# Mutating an antibody Fv against a bacterial cupin

The surface covered by this antibody Fv is a patch of loops on a bacterial Cupin 2 conserved barrel domain-containing protein. The loops are rich in acidic side chains, interspersed with histidine, proline and glycine. Nothing here was tested at the bench: all structures and all effects on binding are computed predictions.

Target sequence: MKIYRAKEAILQPREGYQLGILAEVQLSQDVSSVGFFRPQIPPRGKVGGHYHEEVVEFMFFPKKARIRCGSEIFDVAEGDIAVFHPGELHEVMAGDEGISPLVVKLPNNPKDKKAP

Starting design: VH: DVQLQESGPSLVKPSQTLSLTCSVTGDSISGNKWSWIRKFPGNRLEYMGYVRINGNAIYNPSLKSRISITRDTSKNQYYLDLNSVTTEDTATYYCANYSMSYWGQGTLVTVSA VL: DIVLTQSPATLSVTPGNSVSLSCRASQSVYPQLHWYQQKSHESPRLLIKFTRIKESGIPSRFSGSGSGTDFTLSINSVETEDFGMYFCQQSYNRLKTFGGGTKLEIK

Folding the sequences together gives this model.
């Protein structure tokens, strides 16, 4: 698992705007599709632990939350991206206000969600 | 329960094409990815390649000029063709799902004059 | 190609003792390293997937660990049914590769 911190983005000037570079993630699996998801996690709710056998999961956090990967807990801040590789057990824990992260799955395979 | 079973000849002459069938029961092949693996004398395992969900195949580069992996979704079968075989292709051939959690029983193919 | 090097090639053990089998990868593949058992005249059997996740029906005496390039299969209190070949396998990329195997045999 890797967390890309919004505050550590590499800033590059462009004509008329500034580009923030957060991450470059290499993919070694078949990518025949992409899925975009917005889970709505209620206050103090969580998405139960799961892992994927093939899917790489990207999660963008619009506000603070906590994530678990394996036995470790990590704080995430607004604008952060977490990347979960195949075999990594993960869950998301919302704070007092809930959260709706943007989730991107590569490939989009709904059957590839495994309980621990 | 997913089950896989290899079938085909046990003896192939050098320079000919080795052709094997994997019959799958307990799941549809059309929504999944399926592999071929072989085990040489001396216990060396080699991943040969797999057929993708779209029906196209990905091959081990060491075999790519000689290998073809195809499927027939109406028969729930997928196939291995290995062209221009030599005695070095003598091995036990296995079919398996992509994650290799289910394996066929294996079939010994001997390449001999 | 990702090369997996297993050691030792042969491991002799008295039933009831514990053993550890090593697999080293030529590059980082964690956690996408898996372990198989193959007994004589049988197909390979998946034991441990993704470094430490036991496949359904695998006895509790089997466990896996590792990180980066170094991986271990542990068997606590070896039973007579455990003798045979053990292979590691990586799925980090599409070209899956296997280690050369460790033969577990009775001492």
């Amino acid at each position: 698992m890797k967390i890309y911190r919004a505050k550590e983005a590499i800033l590059q000037p462009r004509e008329g705007y500034q580009l923030g570079i957060l991450a470059e993630v290499q993919l070694s699996q078949d990518v025949s599709s992409v899925g975009f998801f917005r889970p709505q996690i209620p206050p103090r709710g969580k998405v139960g632990g799961h892992y994927h056998e093939e899917v790489v999961e990207f999660m963008f956090f619009p506000k603070k939350a906590r994530i678990r990967c394996g036995s470790e807990i990590f704080d995430v801040a607004e604008g952060d991206i977490a990347v979960f590789h195949p075999g990594e057990l993960h869950e998301v824990m919302a704070g007092d206000e809930g959260i709706s992260p943007l989730v991107v799955k590569l490939p989009n395979n709904p059957k590839d969600k495994k309980a621990p | 329960d997913v089950q896989l079973q290899e079938s085909g000849p046990s003896l192939v002459k050098p320079s000919q094409t080795l052709s094997l069938t994997c019959s799958v029961t307990g799941d549809s092949i059309s929504g999944n990815k399926w592999s071929w693996i072989r085990k040489f004398p001396g216990n060396r395992l080699e991943y040969m390649g797999y057929v993708r969900i779209n029906g196209n195949a990905i091959y081990n580069p060491s075999l790519k000029s000689r290998i073809s992996i195809t499927r027939d979704t109406s028969k729930n079968q997928y196939y291995l063709d290995l062209n221009s075989v030599t005695t070095e292709d003598t091995a036990t051939y296995y079919c398996a799902n992509y994650s290799m959690s289910y394996w066929g029983q294996g079939t010994l193919v001997t390449v001999s004059a | 190609d990702i090369v997996l090097t297993q050691s030792p090639a042969t491991l002799s053990v008295t039933p009831g003792n514990s053993v550890s089998l090593s697999c080293r990868a030529s590059q980082s593949v964690y956690p996408q390293l898996h372990w198989y058992q193959q007994k004589s005249h049988e197909s390979p059997r998946l034991l441990i997937k993704f470094t430490r996740i036991k496949e359904s029906g695998i006895p509790s005496r089997f466990s896996g660990s590792g990180s980066g390039t170094d991986f271990t299969l542990s068997i606590n209190s070896v039973e007579t049914e455990d003798f045979g070949m053990y292979f590691c396998q990586q799925s980090y990329n599409r070209l899956k590769t296997f280690g050369g195997g460790t033969k577990l045999e009775i001492k």

Binder residues carry the prefix HC (heavy chain) or LC (light chain), and unprefixed residues belong to the target. Numbering is sequential along each chain and follows no antibody scheme.

In the starting model, Asp30 forms salt bridges with HC Lys33, HC Arg52 and LC Arg94. HC Lys33 also pairs with Glu54, and LC Lys49 with Glu53. The light-chain loops cover Ser28, Tyr51 and the stretch from Pro86 to Glu88. Each round modifies the working design, the best so far, and is compared with it.

## Round 1

HC p.Tyr50Phe is predicted to improve binding. Removing the hydroxyl from this CDR-H2 residue ends its hydrogen bond to Asp30, but the ring still packs there, and LC Tyr92 now rests against Ser28. The hydrogen bond appears dispensable in this setting, perhaps because Asp30 has other polar partners. The mutation enters the working design.

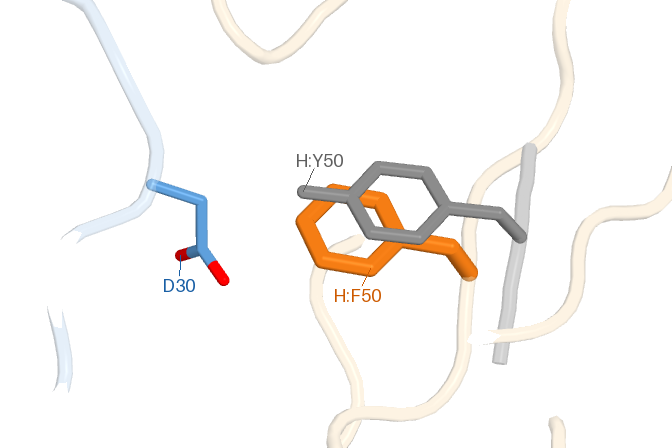
HC p.Tyr50Phe beside Asp30, with the old side chain gray, the new one orange and target residues blue. Dashes in these pictures mark polar contacts in a single prediction; a bond that most other predictions lack is treated as absent in the text.

## Round 2

With LC p.Ile53Arg, predicted binding is essentially unchanged. Arginine at this CDR-L2 position lies against Tyr51 as isoleucine did, presumably using its aliphatic stem, while its charge finds no salt bridge. LC Arg94 picks up a contact with Gln29. The working design stays as it is.

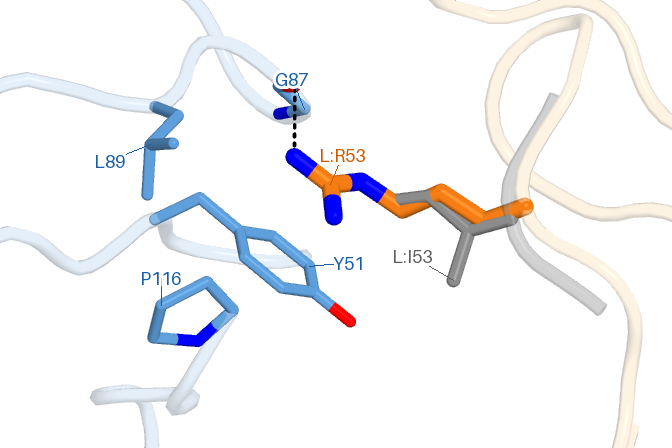
LC p.Ile53Arg with Tyr51, Gly87, Leu89 and Pro116.

## Round 3

LC p.Ser91Asn is predicted to destabilize the complex severely and is discarded. The CDR-L3 serine only grazes Gln29, and asparagine makes no lasting target contact. Its neighbor LC Tyr92 stops packing on Ser28. These small changes hardly explain the penalty; the longer amide may fit poorly within the loop.

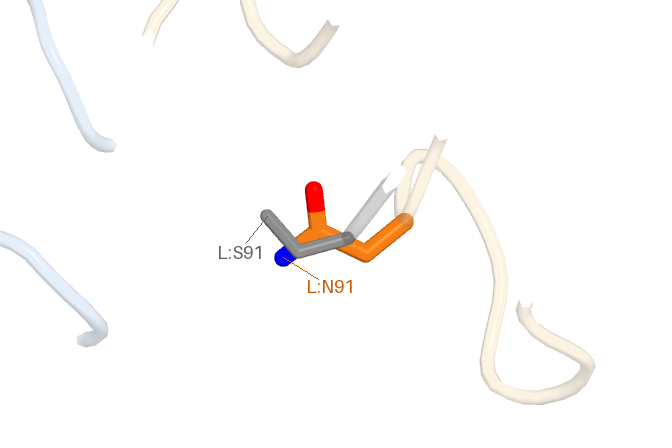
LC p.Ser91Asn, with no target residue near enough to be drawn.

## Round 4

For LC p.Gln32Phe + p.Phe50Trp + p.Arg94Leu, predicted binding is greatly reduced, and the variant cannot be placed reliably on the target. In the working design, LC Gln32 hydrogen-bonds to Gln29 and touches Pro86, while LC Phe50 lies across Glu53, Pro86 and Gly87. LC Arg94 pairs with Asp30 and makes a backbone hydrogen bond with Ser28. Added bulk or lost polar groups could be responsible, but no single mutation can be blamed. None is kept.

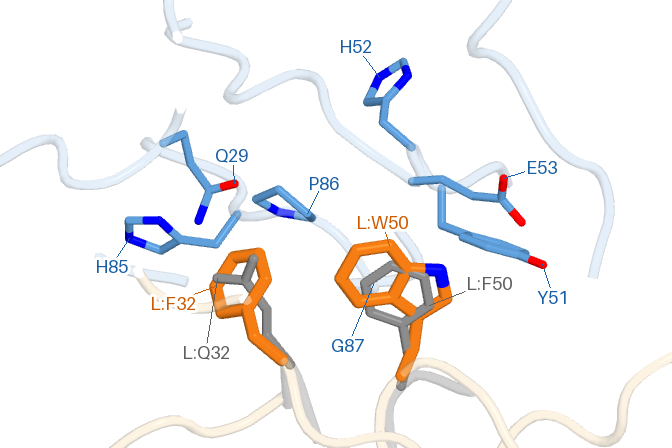
LC p.Phe50Trp + p.Gln32Phe laid onto the earlier design's pose, near Gln29, Glu53, Pro86 and Gly87.

## Round 5

HC p.Ile58Thr + LC p.Phe50Ile + LC p.Asn93Thr is predicted to impair binding heavily and is rejected. The binder's position on the target is again uncertain. HC Ile58 and LC Asn93 only brush Asp30 and Ser28, respectively, whereas LC Phe50 packs broadly. Trading its flat ring for a branched side chain is a plausible cause, though this round does not isolate it.

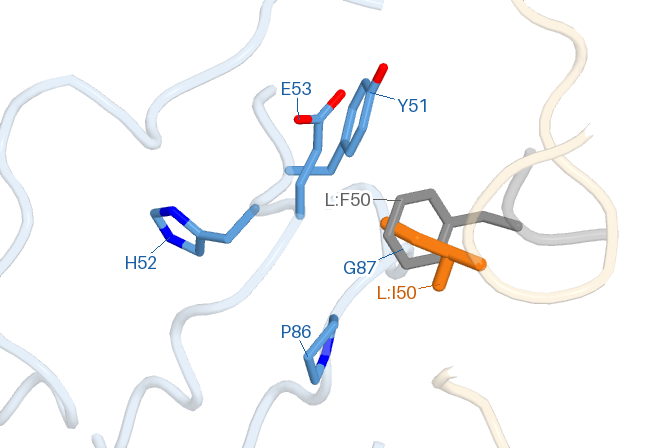
LC p.Phe50Ile with Tyr51, His52, Glu53, Pro86 and Gly87.

## Round 6

Predicted binding is reduced by LC p.Arg94Asn. The short, neutral side chain touches Gln29, but this CDR-L3 position loses its salt bridge and packing with Asp30 and its backbone bond with Ser28. HC Lys33 and HC Phe50 also disengage from Asp30, suggesting that arginine helps organize the whole cluster around that aspartate. Arginine is retained.

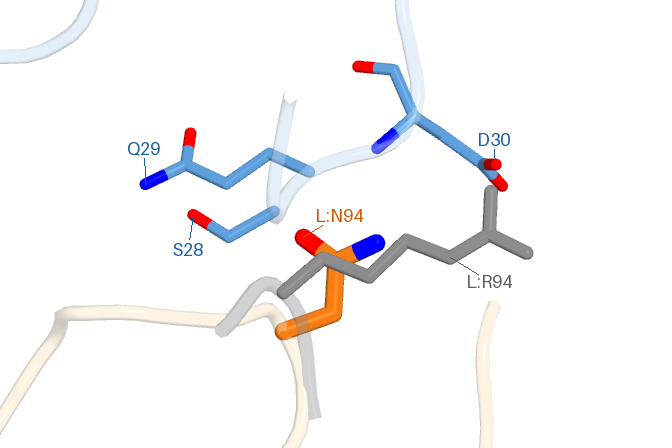
LC p.Arg94Asn beside Ser28, Gln29 and Asp30.

## Round 7

The combination HC p.Arg52Lys + HC p.Tyr98Leu + LC p.Pro31Asn is predicted to destabilize the complex strongly. HC Lys52 keeps the positive charge but not the salt bridge to Asp30, and HC Phe50 leaves that residue too. HC Leu98 loses the tyrosine's faint contacts with Asp30 and Glu54. LC Asn31 trades packing on Gly87 and Glu88 for a hydrogen bond to the Gly87 backbone. The individual effects cannot be separated here, and the set is dropped.

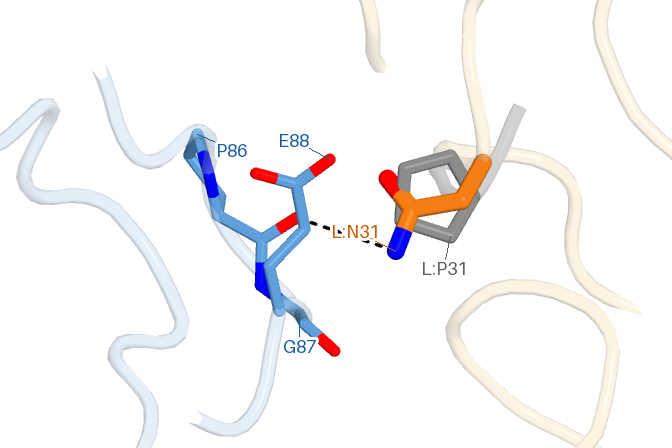
LC p.Pro31Asn next to Pro86, Gly87 and Glu88.

## Round 8

A large reduction in predicted binding follows HC p.Met100Gly. Neither residue at this CDR-H3 position contacts the target consistently. Even so, HC Lys33 and HC Phe50 lose Asp30, and LC Arg94 loses its backbone bond with Ser28. Methionine probably supports the binding loops from within, which the small, flexible glycine cannot do. It stays in the working design.

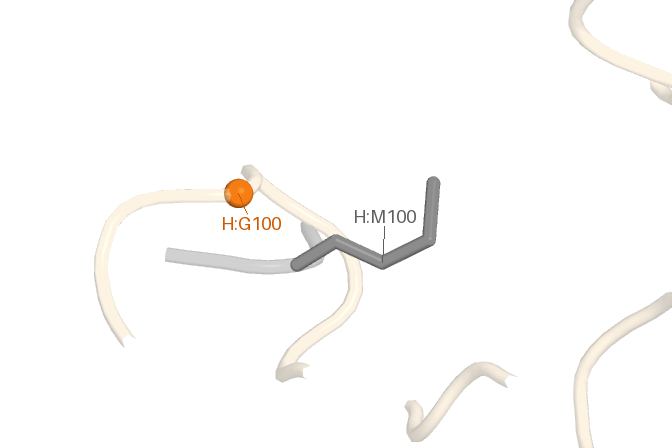
HC p.Met100Gly, with no target residue within drawing distance.

## Round 9

LC p.Phe50Tyr + p.Ile53Thr + p.Asn93Ser is predicted to impair binding sharply and yields no dependable model of the complex. The mutations add a hydroxyl to the ring covering Glu53, Pro86 and Gly87, shrink the side chain against Tyr51, and alter a marginal contact with Ser28. As in rounds 4 and 5, LC Phe50 is replaced alongside other residues, so its role is only suspected. The variant is set aside.

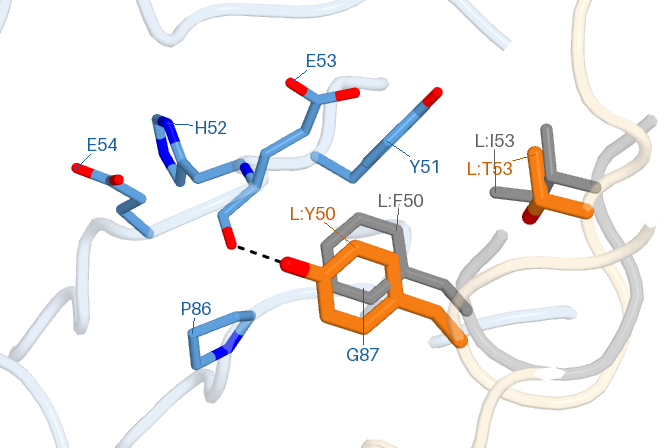
LC p.Phe50Tyr + p.Ile53Thr near Tyr51, Glu53, Pro86 and Gly87.

## Round 10

LC p.Ser91Thr leaves predicted binding about the same. Threonine gives up the serine's slight touch on Gln29, while LC Phe50 gains packing on Tyr51 and LC Arg94 on Gln29. Compared with round 3, this suggests that a compact hydroxyl side chain fits where an amide does not. Serine remains.

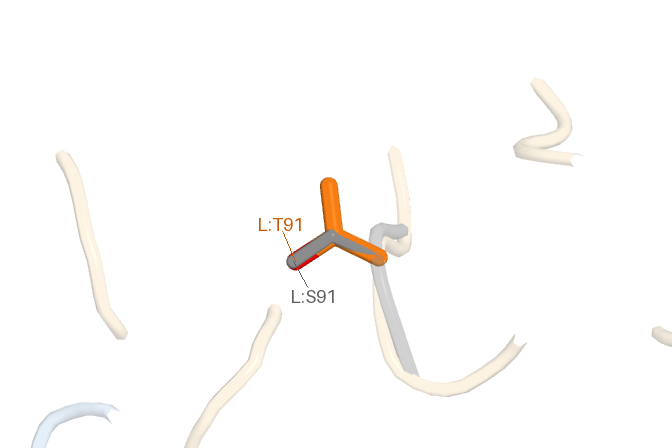
LC p.Ser91Thr, with no target residue close enough to appear.

## Round 11

LC p.Pro31Ala is predicted to stabilize the complex. The CDR-L1 proline packed on Gly87 and Glu88, whereas alanine only skims these residues and Pro86. LC Tyr30 now packs on His85 and LC Arg94 on Gln29, although LC Tyr92 loses its backbone hydrogen bond to Ser28. Removing the rigid ring may let the loop settle so that its neighbors fit better. The mutation is carried forward.

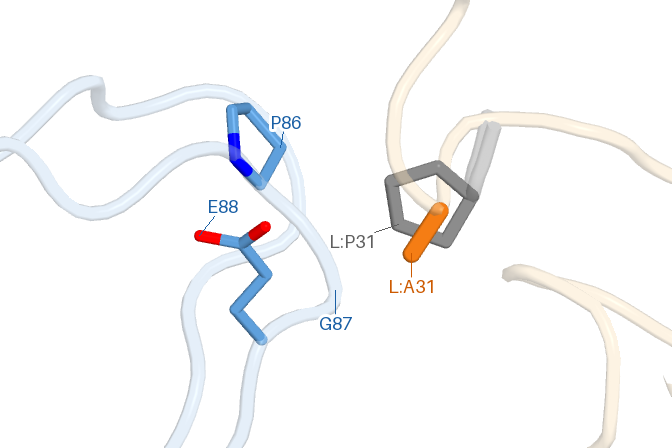
LC p.Pro31Ala facing Pro86, Gly87 and Glu88.

## Round 12

With HC p.Arg52Met + LC p.Ile53Met + LC p.Tyr92Asn, predicted binding is much reduced. Uncharged HC Met52 cannot form the salt bridge to Asp30, and HC Lys33 and HC Phe50 lose their hold there as well. LC Met53 still packs on Tyr51. LC Asn92 gives up packing on Ser28, and its backbone hydrogen bond moves from Gln29 to Ser28. Disruption around Asp30 is a likely contributor, and none of the mutations is adopted.

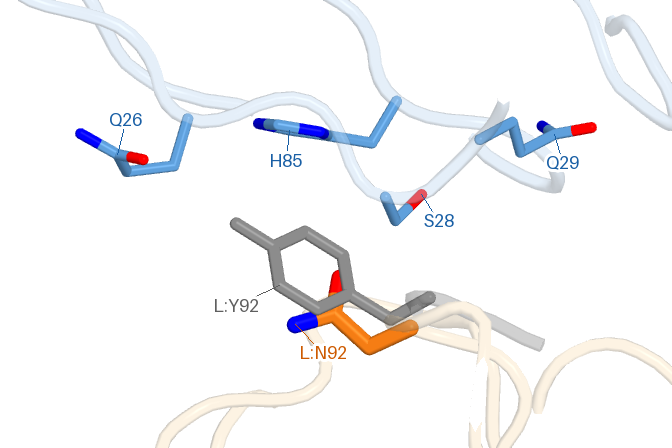
LC p.Tyr92Asn with Gln26, Ser28, Gln29 and His85.

## Round 13

On its own, LC p.Gln32Ala is predicted to impair binding. Truncating this CDR-L1 side chain removes the hydrogen bond to Gln29 and most of the contact with Pro86. LC Ala31 gains packing on Gly87, and LC Ser91 and LC Tyr92 gain backbone hydrogen bonds to Gln29 and Ser28, respectively. However, HC Lys33 and HC Phe50 lose Asp30. In this background, the light chain may draw closer at the heavy chain's expense. The working design is unaltered.

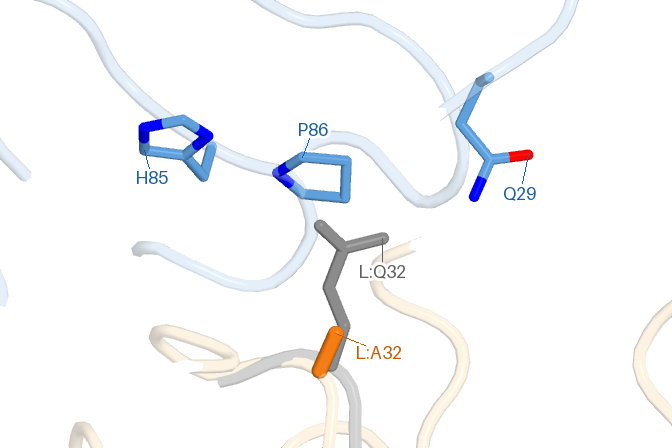
LC p.Gln32Ala near Gln29, His85 and Pro86.

## Round 14

LC p.Ile53Arg, now in the background containing LC Ala31, has no appreciable effect on predicted binding. Either side chain packs on Tyr51, and no other contact changes. The position seems tolerant of charge without profiting from it, and isoleucine stays.

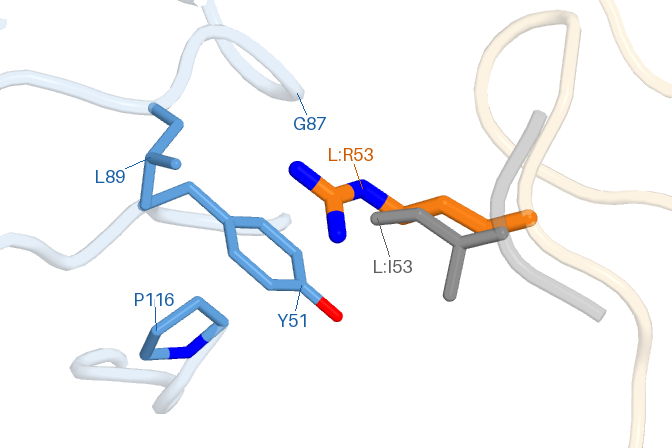
LC p.Ile53Arg and the nearby Tyr51, Gly87, Leu89 and Pro116.

## Round 15

Predicted binding is improved by HC p.Phe50Tyr + HC p.Ser99Lys + LC p.Ile53Arg. HC Tyr50 restores the hydrogen bond to Asp30, and LC Arg53 keeps the packing on Tyr51. In CDR-H3, where serine had no stable contact, HC Lys99 reaches Glu53 to form a salt bridge, though it also approaches the like-charged Lys114. LC Arg94 loses its salt bridge to Asp30.

The new lysine suits this acidic loop and is a plausible source of the gain, since LC Arg53 was neutral alone and phenylalanine was earlier favored at HC position 50. It is not tested separately, however. All three mutations join the working design.

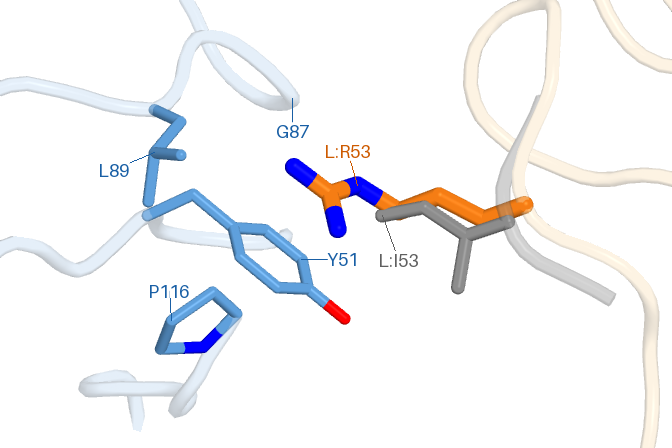
LC p.Ile53Arg shown with Tyr51, Gly87, Leu89 and Pro116.

## Round 16

Together, LC p.Gln32Ala + p.Thr51Val + p.Tyr92Phe are predicted to stabilize the complex. LC Ala32 again loses the hydrogen bond to Gln29 and most of its packing on Pro86. LC Phe92 keeps the backbone bond to Gln29, adds one to Ser28 and packs on His85, while LC Ser91 gains a backbone bond to Gln29. LC position 51, in CDR-L2, has no regular target contact before or after.

Unlike in round 13, the heavy chain keeps its contacts with Asp30. The smaller LC Ala32 may make room for CDR-L3, but whether the accompanying mutations or the changed background make this favorable is unresolved. The whole set is kept.

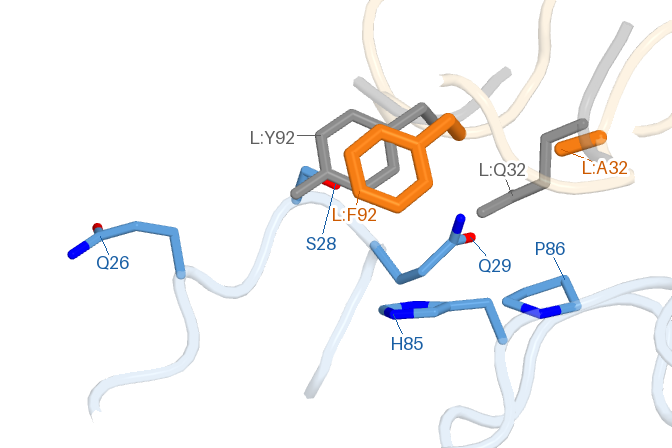
LC p.Tyr92Phe + p.Gln32Ala with Gln26, Ser28, Gln29, His85 and Pro86.

## Round 17

LC p.Arg94Tyr is predicted to destabilize the complex. Tyrosine preserves the backbone bond with Ser28 and the packing on Gln29 and Asp30. LC Phe92 gains packing on Ser28 as LC Asn93 loses it, and HC Lys33 loses its salt bridge to Asp30, as in round 6. Arginine has no salt bridge of its own at this stage, so its value may lie in supporting the surrounding arrangement. It is retained.

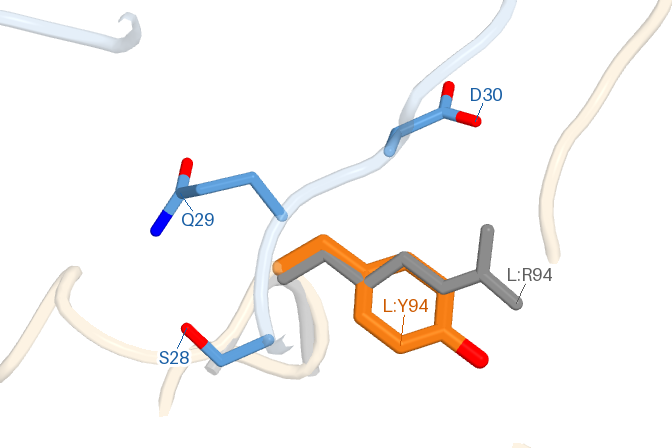
LC p.Arg94Tyr against Ser28, Gln29 and Asp30.

## Round 18

HC p.Tyr98Leu greatly reduces predicted binding and is not adopted. The CDR-H3 tyrosine packs on Glu54, whereas leucine makes no persistent contact, and the adjacent HC Lys99 also stops packing there. The aromatic side chain may both cover Glu54 and steady the loop. This mutation could also have contributed to the loss in round 7.

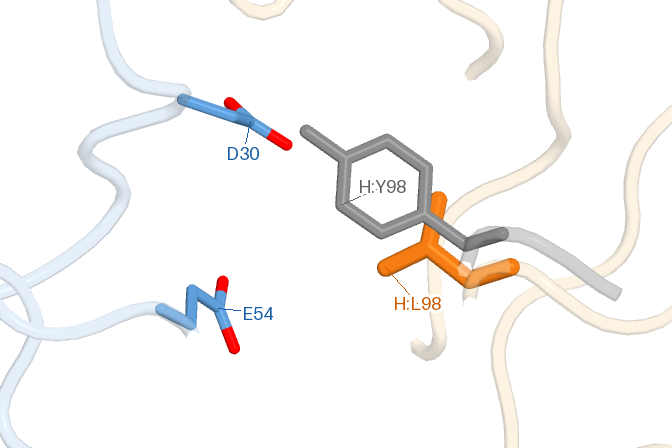
HC p.Tyr98Leu near Asp30 and Glu54.

## The final design

The best design overall comes from round 16. It differs from the start by HC p.Ser99Lys and LC p.Pro31Ala + p.Gln32Ala + p.Thr51Val + p.Ile53Arg + p.Tyr92Phe. Its predicted binding is greatly improved over the start, and its interface is modelled with confidence.

Final sequence: VH: DVQLQESGPSLVKPSQTLSLTCSVTGDSISGNKWSWIRKFPGNRLEYMGYVRINGNAIYNPSLKSRISITRDTSKNQYYLDLNSVTTEDTATYYCANYKMSYWGQGTLVTVSA VL: DIVLTQSPATLSVTPGNSVSLSCRASQSVYAALHWYQQKSHESPRLLIKFVRRKESGIPSRFSGSGSGTDFTLSINSVETEDFGMYFCQQSFNRLKTFGGGTKLEIK

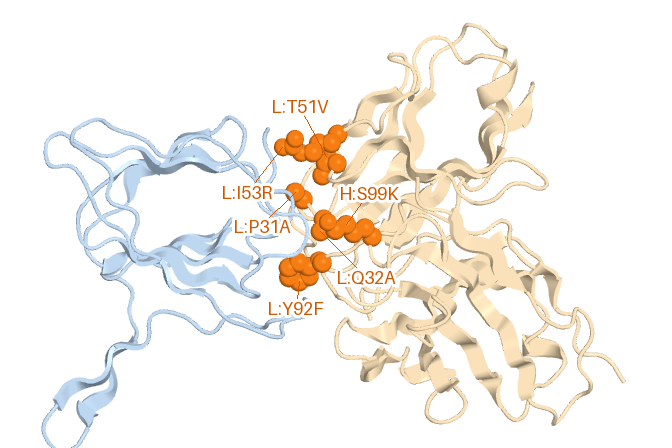
The whole final complex, with the target pale blue, the binder pale orange and side chains that differ from the start as orange spheres.

## What this target wants from a binder

The predictions favor positive side chains facing the acidic loops: HC Lys33 and HC Arg52 at Asp30, LC Lys49 and HC Lys99 at Glu53, and HC Lys33 and HC Lys99 at Glu54. Every variant that loses the bridge between HC Lys33 and Asp30 is predicted to bind less well. LC position 94 favors arginine over asparagine or tyrosine.

Aromatic rings supply much of the modelled packing, with HC Tyr98 on Glu54, tyrosine or phenylalanine at HC position 50 on Asp30, LC Tyr30 and LC Phe92 on His85, and LC Phe50 across Glu53, Pro86 and Gly87. CDR-L3 adds backbone hydrogen bonds to Ser28 and Gln29. Alanine is favored at LC position 31, but at LC position 32 only in combination. Isoleucine and arginine serve about equally against Tyr51.

The predictions argue against leucine at HC position 98, glycine in place of the apparently structural HC Met100, and asparagine at LC position 91, where serine or threonine fits. They also advise caution in replacing LC Phe50 or HC Arg52: every variant that does so is predicted to bind far less well, although each carries other mutations too.